Designing a minibinder against the addiction module toxin RelE

Target sequence: MRVIAVSTLRDFWAKHPQAETPLRAWYADASRAVWKTPADIKAAHRNASFVGSNRVVFNIKGNDYRLIVAVHYNRGMMYIRFVGTHAEYDALDAGKV

Starting binder sequence: MKKVVEEAIEEAKKYTDNPKEFIDRTRSELADYADENGLSNDEFKELISYFYEEYGKELLENQ

Backbone model:
């Protein structure tokens, strides 16, 4: 799938160096993936959460970080809407990001 | 097409003033609109092209 944008992840791990390796791994996997349905994502990422019609929340490095993407299954793309610590995530409404 | 793009721009402005992030965020808002309104991929590409030509192109050139 096209993932927009890796620079969002790079900006985050510049401030959170321990996030770099797991975010690079996620990005590589998502870039290679063909996710046509939420079930395809759940099969690849068992701990993924689904919010609203097209928001998916990934756990990165266990509970340390949260990644929210908008997934457009019929368009083969996703947009990174949020990446942060779990504390930053707890302060927001994921369905509104 | 103009009104939809302007609304997406106004939403994206709430989150960033960095030109590349603004362009990416606006594209994400337009993709949500396209999904919600059942636009074809060709119609979605037209929205993106309109946004790029009317707003995004100049921002990238001024980087």
């Amino acid at each position: 799938m096209r993932v927009i944008a890796v620079s969002t992840l790079r900006d985050f791990w510049a401030k959170h160096p321990q996030a770099e390796t797991p975010l690079r791994a996620w990005y590589a996997d998502a870039s290679r993936a063909v996710w046509k349905t939420p079930a395809d994502i759940k099969a690849a990422h068992r701990n993924a959460s689904f919010v609203g019609s097209n928001r998916v929340v990934f756990n990165i490095k266990g509970n340390d970080y949260r990644l929210i993407v908008a997934v457009h299954y019929n368009r083969g793309m996703m947009y990174i809407r949020f990446v942060g610590t779990h504390a930053e995530y707890d302060a927001l409404d994921a369905g509104k990001v | 097409m103009k009104k939809v793009v302007e609304e997406a721009i106004e939403e994206a402005k709430k989150y960033t003033d960095n030109p590349k992030e603004f362009i990416d965020r606006t594209r994400s808002e337009l993709a949500d609109y396209a999904d919600e309104n059942g636009l074809s991929n060709d119609e979605f590409k037209e929205l993106i092209s309109y946004f790029y030509e009317e707003y995004g192109k100049e921002l990238l050139e001024n980087q």

Every structure and outcome here is a computed prediction, and none is a laboratory measurement.

1. Where R25Y and A34G are made in the starting binder, predicted affinity slips. In that starting baseline, both residues sit on helix 2: R25 lies against target R81 despite their like charges, and A34 makes a backbone hydrogen bond to target R75. The candidate has no reliable bound structure, so contacts cannot explain the loss, though glycine may destabilize the helix.

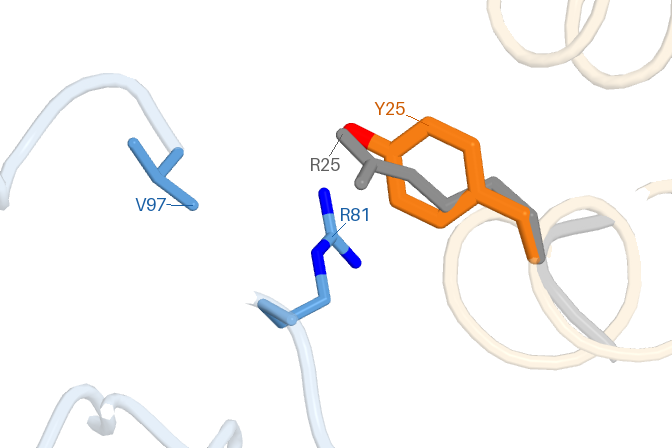
R25Y laid onto the earlier design's pose near target R81 and V97, with the old side chain gray, the new one orange and target residues blue. Here and below, any dashes link polar atoms that lie close in one sampled model; a bond that most other predictions lack is treated as absent in the text.

2. Next is E21R with L25 replacing R25 (R25L). Predicted verdict: an improved binder. On helix 2, E21 sits near the similarly negative target D11, whereas R21 rests on target T8 and hydrogen bonds to the backbone of target I80 and R81. L25 keeps the packing against target R81 without a positive charge. Relieving two repulsions plausibly outweighs the loss of binder D32's salt bridge to target R81. Both substitutions enter the baseline.

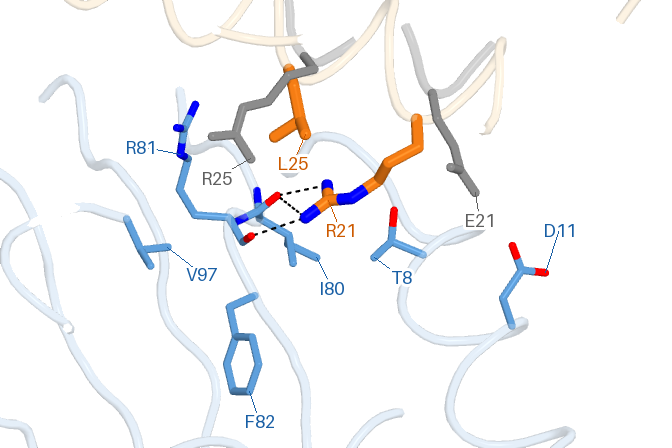
E21R and R25L with target T8, D11, I80 and R81.

3. Together, S28I, D32E, A34W and N41V render the binder far less sticky in the prediction. In the baseline, the small S28 fits against target Y79 and R81, D32 bonds with target N54 and R55, and both A34 and helix 3's N41 hydrogen bond to target R75. No dependable pose emerges, so crowding and lost polar bonds are only possible causes. The baseline stands.

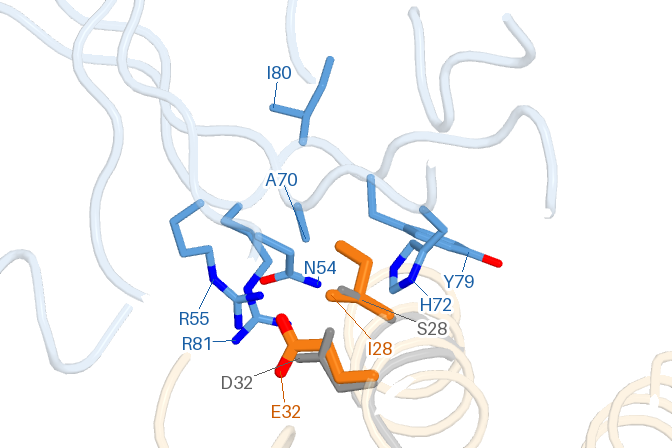
S28I and D32E laid onto the earlier pose near target N54, R55, Y79 and R81.

4. Engineered into the baseline, R27H preserves predicted binding. Histidine lies against target Y79 from helix 2, as arginine does, and binder D32 gains a hydrogen bond to target H72. Either side chain seems able to cover the tyrosine ring. With no clear gain, the baseline keeps R27.

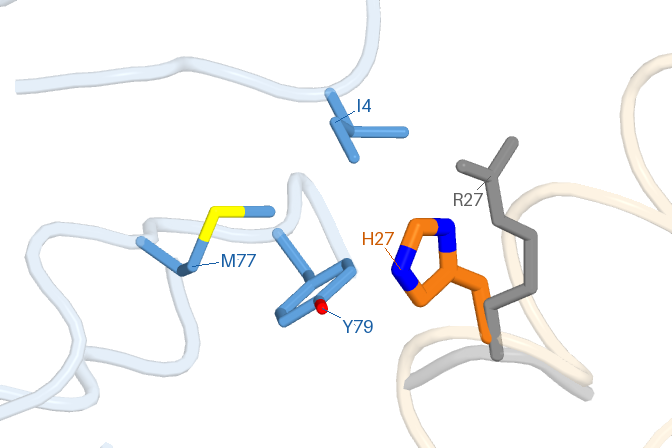
R27H with target I4, M77 and Y79.

5. Where F22L accompanies R27H, predicted affinity climbs. Position 22 on helix 2 has no consistent target contact with either side chain, but H27 now also touches target I4 and hydrogen bonds to target Y79. Binder R21, D32 and N41 gain hydrogen bonds to target T8, H72 and the N74 backbone, respectively, while D35 stops packing against target H72. Since R27H alone is neutral, F22L appears to make the difference, perhaps by adjusting how the helix sits. Both carry forward.

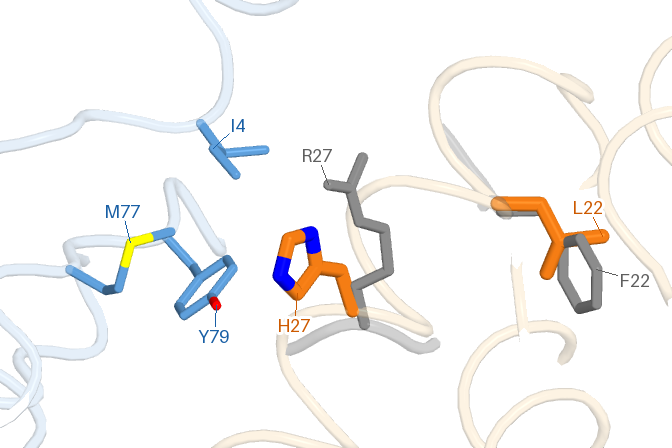
R27H and F22L with target I4, M77 and Y79.

6. For D24Q with F44I, the computed verdict is a greatly impaired binder. On helix 2, Q24 trades aspartate's packing against target I4 for contact with target A5 and hydrogen bonds to target S7 and T8. On helix 3, I44 hardly reaches target R75, which phenylalanine rests against. Binder H27 also loses target I4 and its hydrogen bond to target Y79. The new polar bonds apparently cannot compensate, and neither substitution is kept.

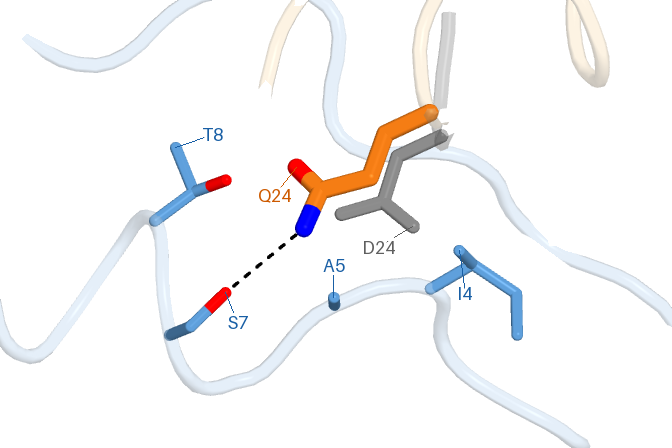
D24Q with target I4, A5, S7 and T8.

7. Y15Q, E29N, L39P and F44I leave the binder much less sticky, as modelled. On helix 1, position 15 switches its hydrogen bond from the target K96 backbone to target R81. On helix 2, N29 offers that arginine only a hydrogen bond in place of a salt bridge. Loop residue P39 and I44 still contact target R75, but binder R21 and H27 lose hydrogen bonds to target T8 and Y79. The missing charge pair may contribute. The baseline is unchanged.

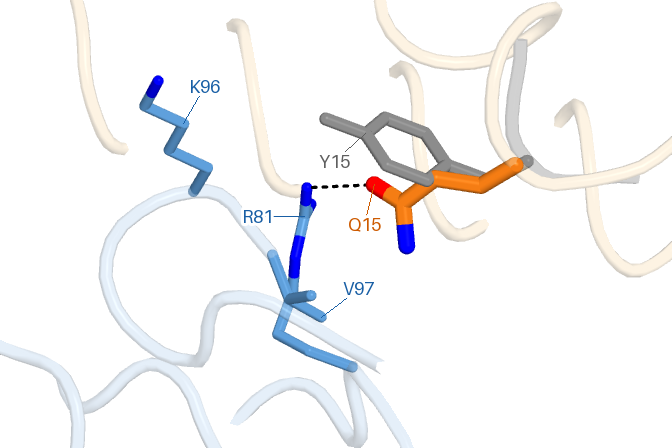
Y15Q with target R81, K96 and V97.

8. Built into the baseline, L39W and F44Y greatly loosen predicted binding. W39 retains the backbone hydrogen bond to target R75, while Y44 leaves that arginine to hydrogen bond with target Y79. Binder H27 loses its own bond to that tyrosine, and A31 no longer packs against it. The larger side chains may disturb an already snug patch, and both are dropped.

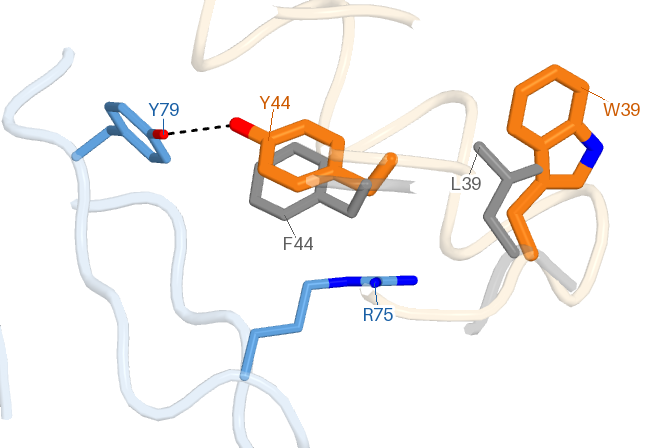
F44Y and L39W with target R75 and Y79.

9. With D24P, S28F, D32E and D35P, expected affinity falls steeply. The original residues line helix 2, contacting target I4, Y79, R81, N54, R55, H72 and R75. The candidate cannot be placed with confidence, but prolines tend to break helices, and phenylalanine may not fit where serine does. None is retained.

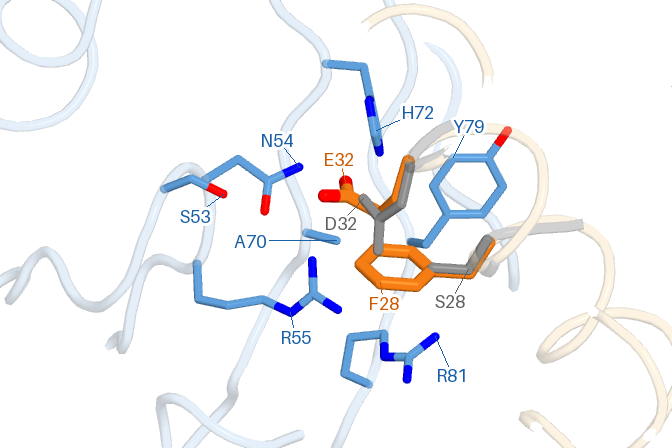
S28F and D32E laid onto the earlier pose near target N54, R55, H72, Y79 and R81.

10. This candidate combines R21N, D35N, L39E and N41F. Predicted verdict: a severely impaired binder. In the baseline, R21 reaches the target backbone, while D35, L39 and N41 all hold target R75. Shortening R21 and removing D35's charge and N41's amide could weaken both sites, although the pose is too uncertain to tell. The baseline stays.

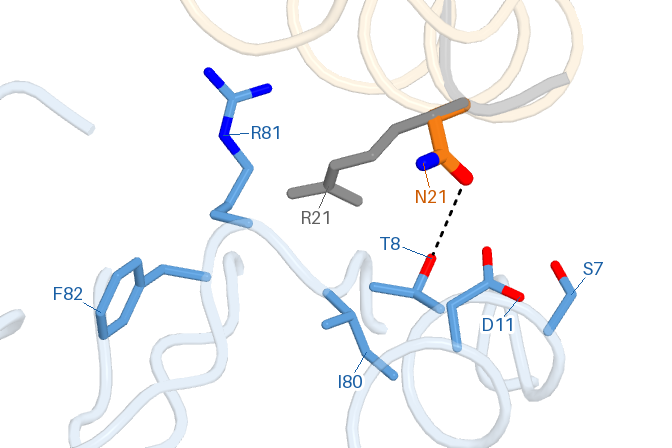
R21N with target T8, D11, I80 and R81.

11. R21E, D24P, A31S and D32N are predicted to make the binder far less sticky. No trustworthy pose is available, so the reasons are conjecture. E21 may restore repulsion with target D11, proline may distort helix 2, serine adds polarity where A31 meets target H72 and Y79, and N32 lacks the charge to pair with target R55. All are discarded.

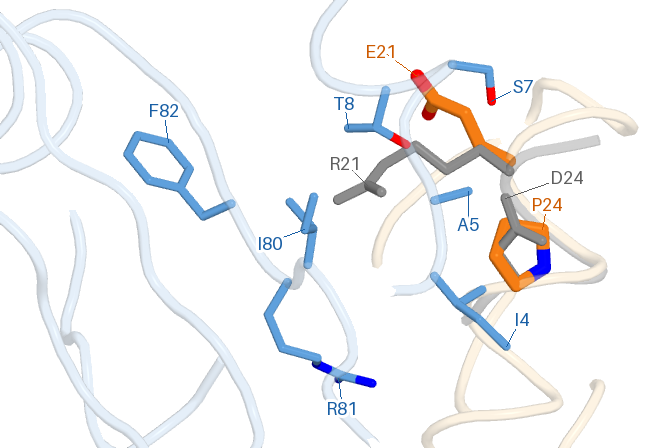
R21E and D24P laid onto the earlier pose near target I4, T8, I80 and R81.

12. Introduced into the baseline, I23L tightens predicted binding. Neither side chain at this helix 2 position makes lasting contact with the target, so contacts do not explain the gain. Leucine generally suits helices better than the beta-branched isoleucine and may steady the binding helix. I23L is kept.

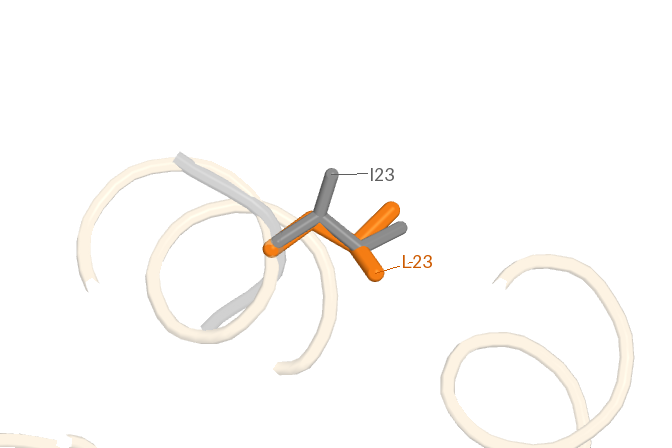
I23L, with no target residue close enough to be drawn.

13. Where E7K, D17S, L59I and N62Q are made, computed affinity rises. Position 7 is on helix 1, 59 is on helix 3, and 17 and 62 are in loops. None consistently touches the target before or after. An effect on the fold or overall charge is possible, but no single substitution can take credit. All four join the baseline.

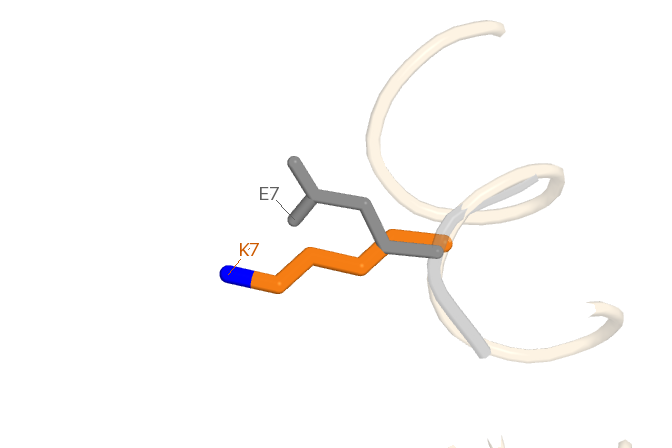
E7K, with no target residue near enough to be shown.

14. For D35L, the predicted verdict is a much poorer binder. From helix 2, D35 hydrogen bonds to target H72 and forms a salt bridge with target R75, whereas leucine merely rests against the histidine. Binder A34 and N41 also lose hydrogen bonds to target R75 and N74, respectively. This single substitution suggests that the carboxylate organizes the surrounding polar network. D35 stays.

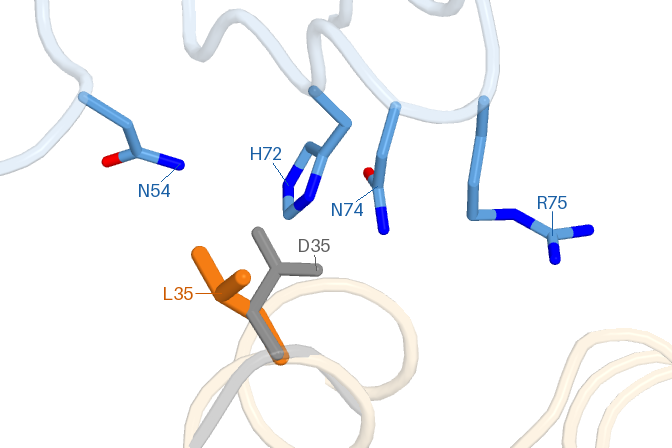
D35L with target N54, H72, N74 and R75.

15. A31E and A34V render the modelled binder far less sticky. E31 keeps alanine's packing against target H72 and Y79, and adds a salt bridge to target R75 and a hydrogen bond to the tyrosine. However, binder positions 34 and 39 lose their backbone bonds to that arginine, and N41 loses its bond to target N74. The new salt bridge seems a poor exchange for this network, and the pair is rejected.

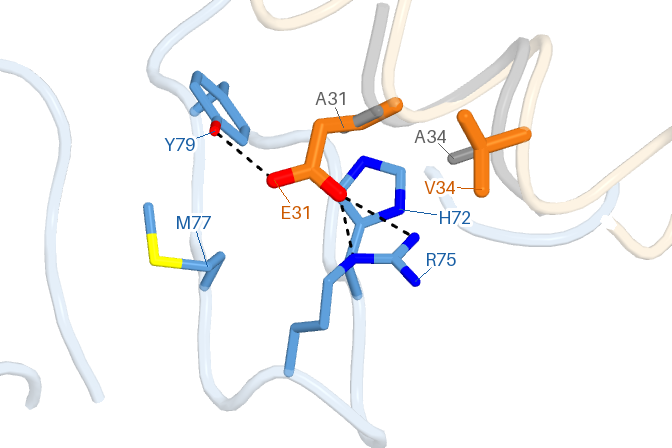
A31E and A34V with target H72, R75, M77 and Y79.

16. Placed in the baseline, R21Q and L25H loosen predicted binding. H25 lies against target R81 as leucine does, but Q21 only grazes target T8 and D11, giving up arginine's hydrogen bonds to target T8, I80 and R81. Glutamine's shorter reach is the likelier cause, though it is not tested alone. R21 and L25 remain.

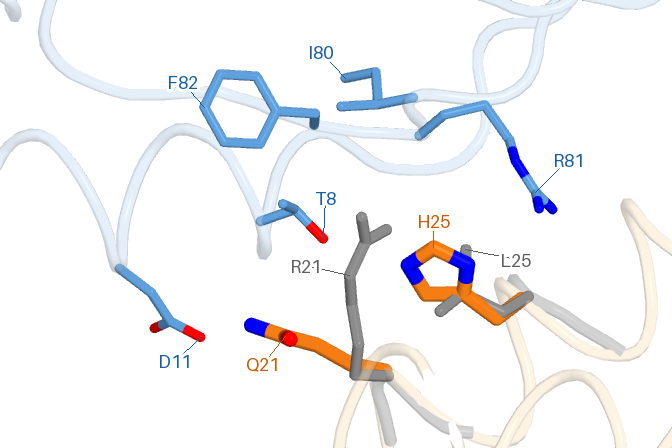
R21Q and L25H with target T8, D11, I80 and R81.

17. With A34V and L39M, predicted affinity drops. Both positions lose their backbone hydrogen bonds to target R75 and merely brush it, and binder N41 again loses target N74. Side chains can shift backbone geometry, and the same bonds disappear in candidate 15, making the shared A34V a suspect. Neither substitution is adopted.

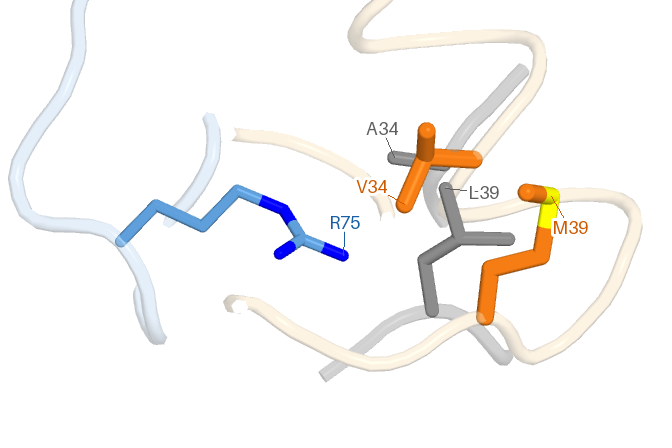
L39M and A34V with target R75.

18. This candidate carries D24V. Computed verdict: an impaired binder. Valine sits against target I4 just as aspartate does. Binder Y15, K20 and L25 gain contacts with target K96, D11 and R81, respectively, while N41 loses its bond to target N74. These contacts do not readily explain the decline, though valine's weak preference for helices may matter. D24 is retained.

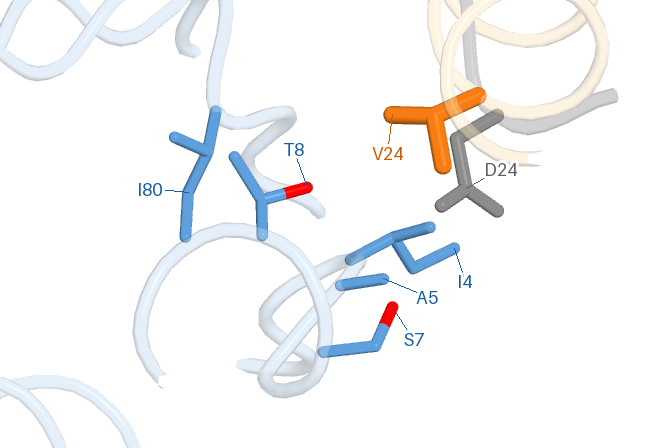
D24V with target I4, A5, S7, T8 and I80.

The best design is candidate 13, which carries E7K, D17S, E21R, F22L, I23L, R25L, R27H, L59I and N62Q. It is predicted to bind far better than the starting binder, with a confidently modelled interface.

Final sequence: MKKVVEKAIEEAKKYTSNPKRLLDLTHSELADYADENGLSNDEFKELISYFYEEYGKEILEQQ

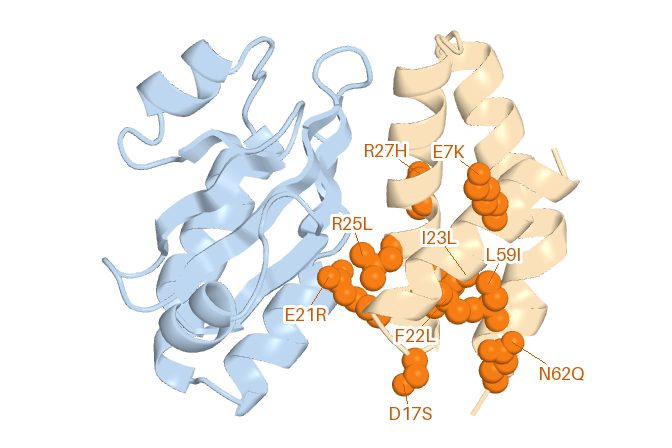
The whole final complex, with the target pale blue, the binder pale orange and side chains that differ from the start as orange spheres.

Against RelE, the predictions favor a binder whose helix 2 complements the target's arginines. That means acidic side chains at E29, D32 and D35, paired with target R81, R55 and R75, respectively, with the clearest evidence for D35. They also favor a long hydrogen bond donor at R21, reaching target T8 and the I80 and R81 backbone, and an uncharged L25 beside target R81. Small S28 and A31 fit against target Y79, H27 hydrogen bonds to it, and D24 fares better than valine against target I4. Binder Y15 bonds to the target K96 backbone, while target R75 is held by the backbones of A34 and L39, the amide of N41 and the ring of F44. Leucines at binder positions 22 and 23 appear to help without steady target contact.

The predictions disfavor like charges facing target D11 or R81, and a hydrophobic replacement for D35. Candidates with proline or glycine in helix 2, bulk at 28 or 31, or replacements at 34, 39, 41 or 44 also fare worse, though those substitutions are only tested in combinations. Above all, the modelled interface favors keeping the network around target R75 intact over adding contacts at its expense.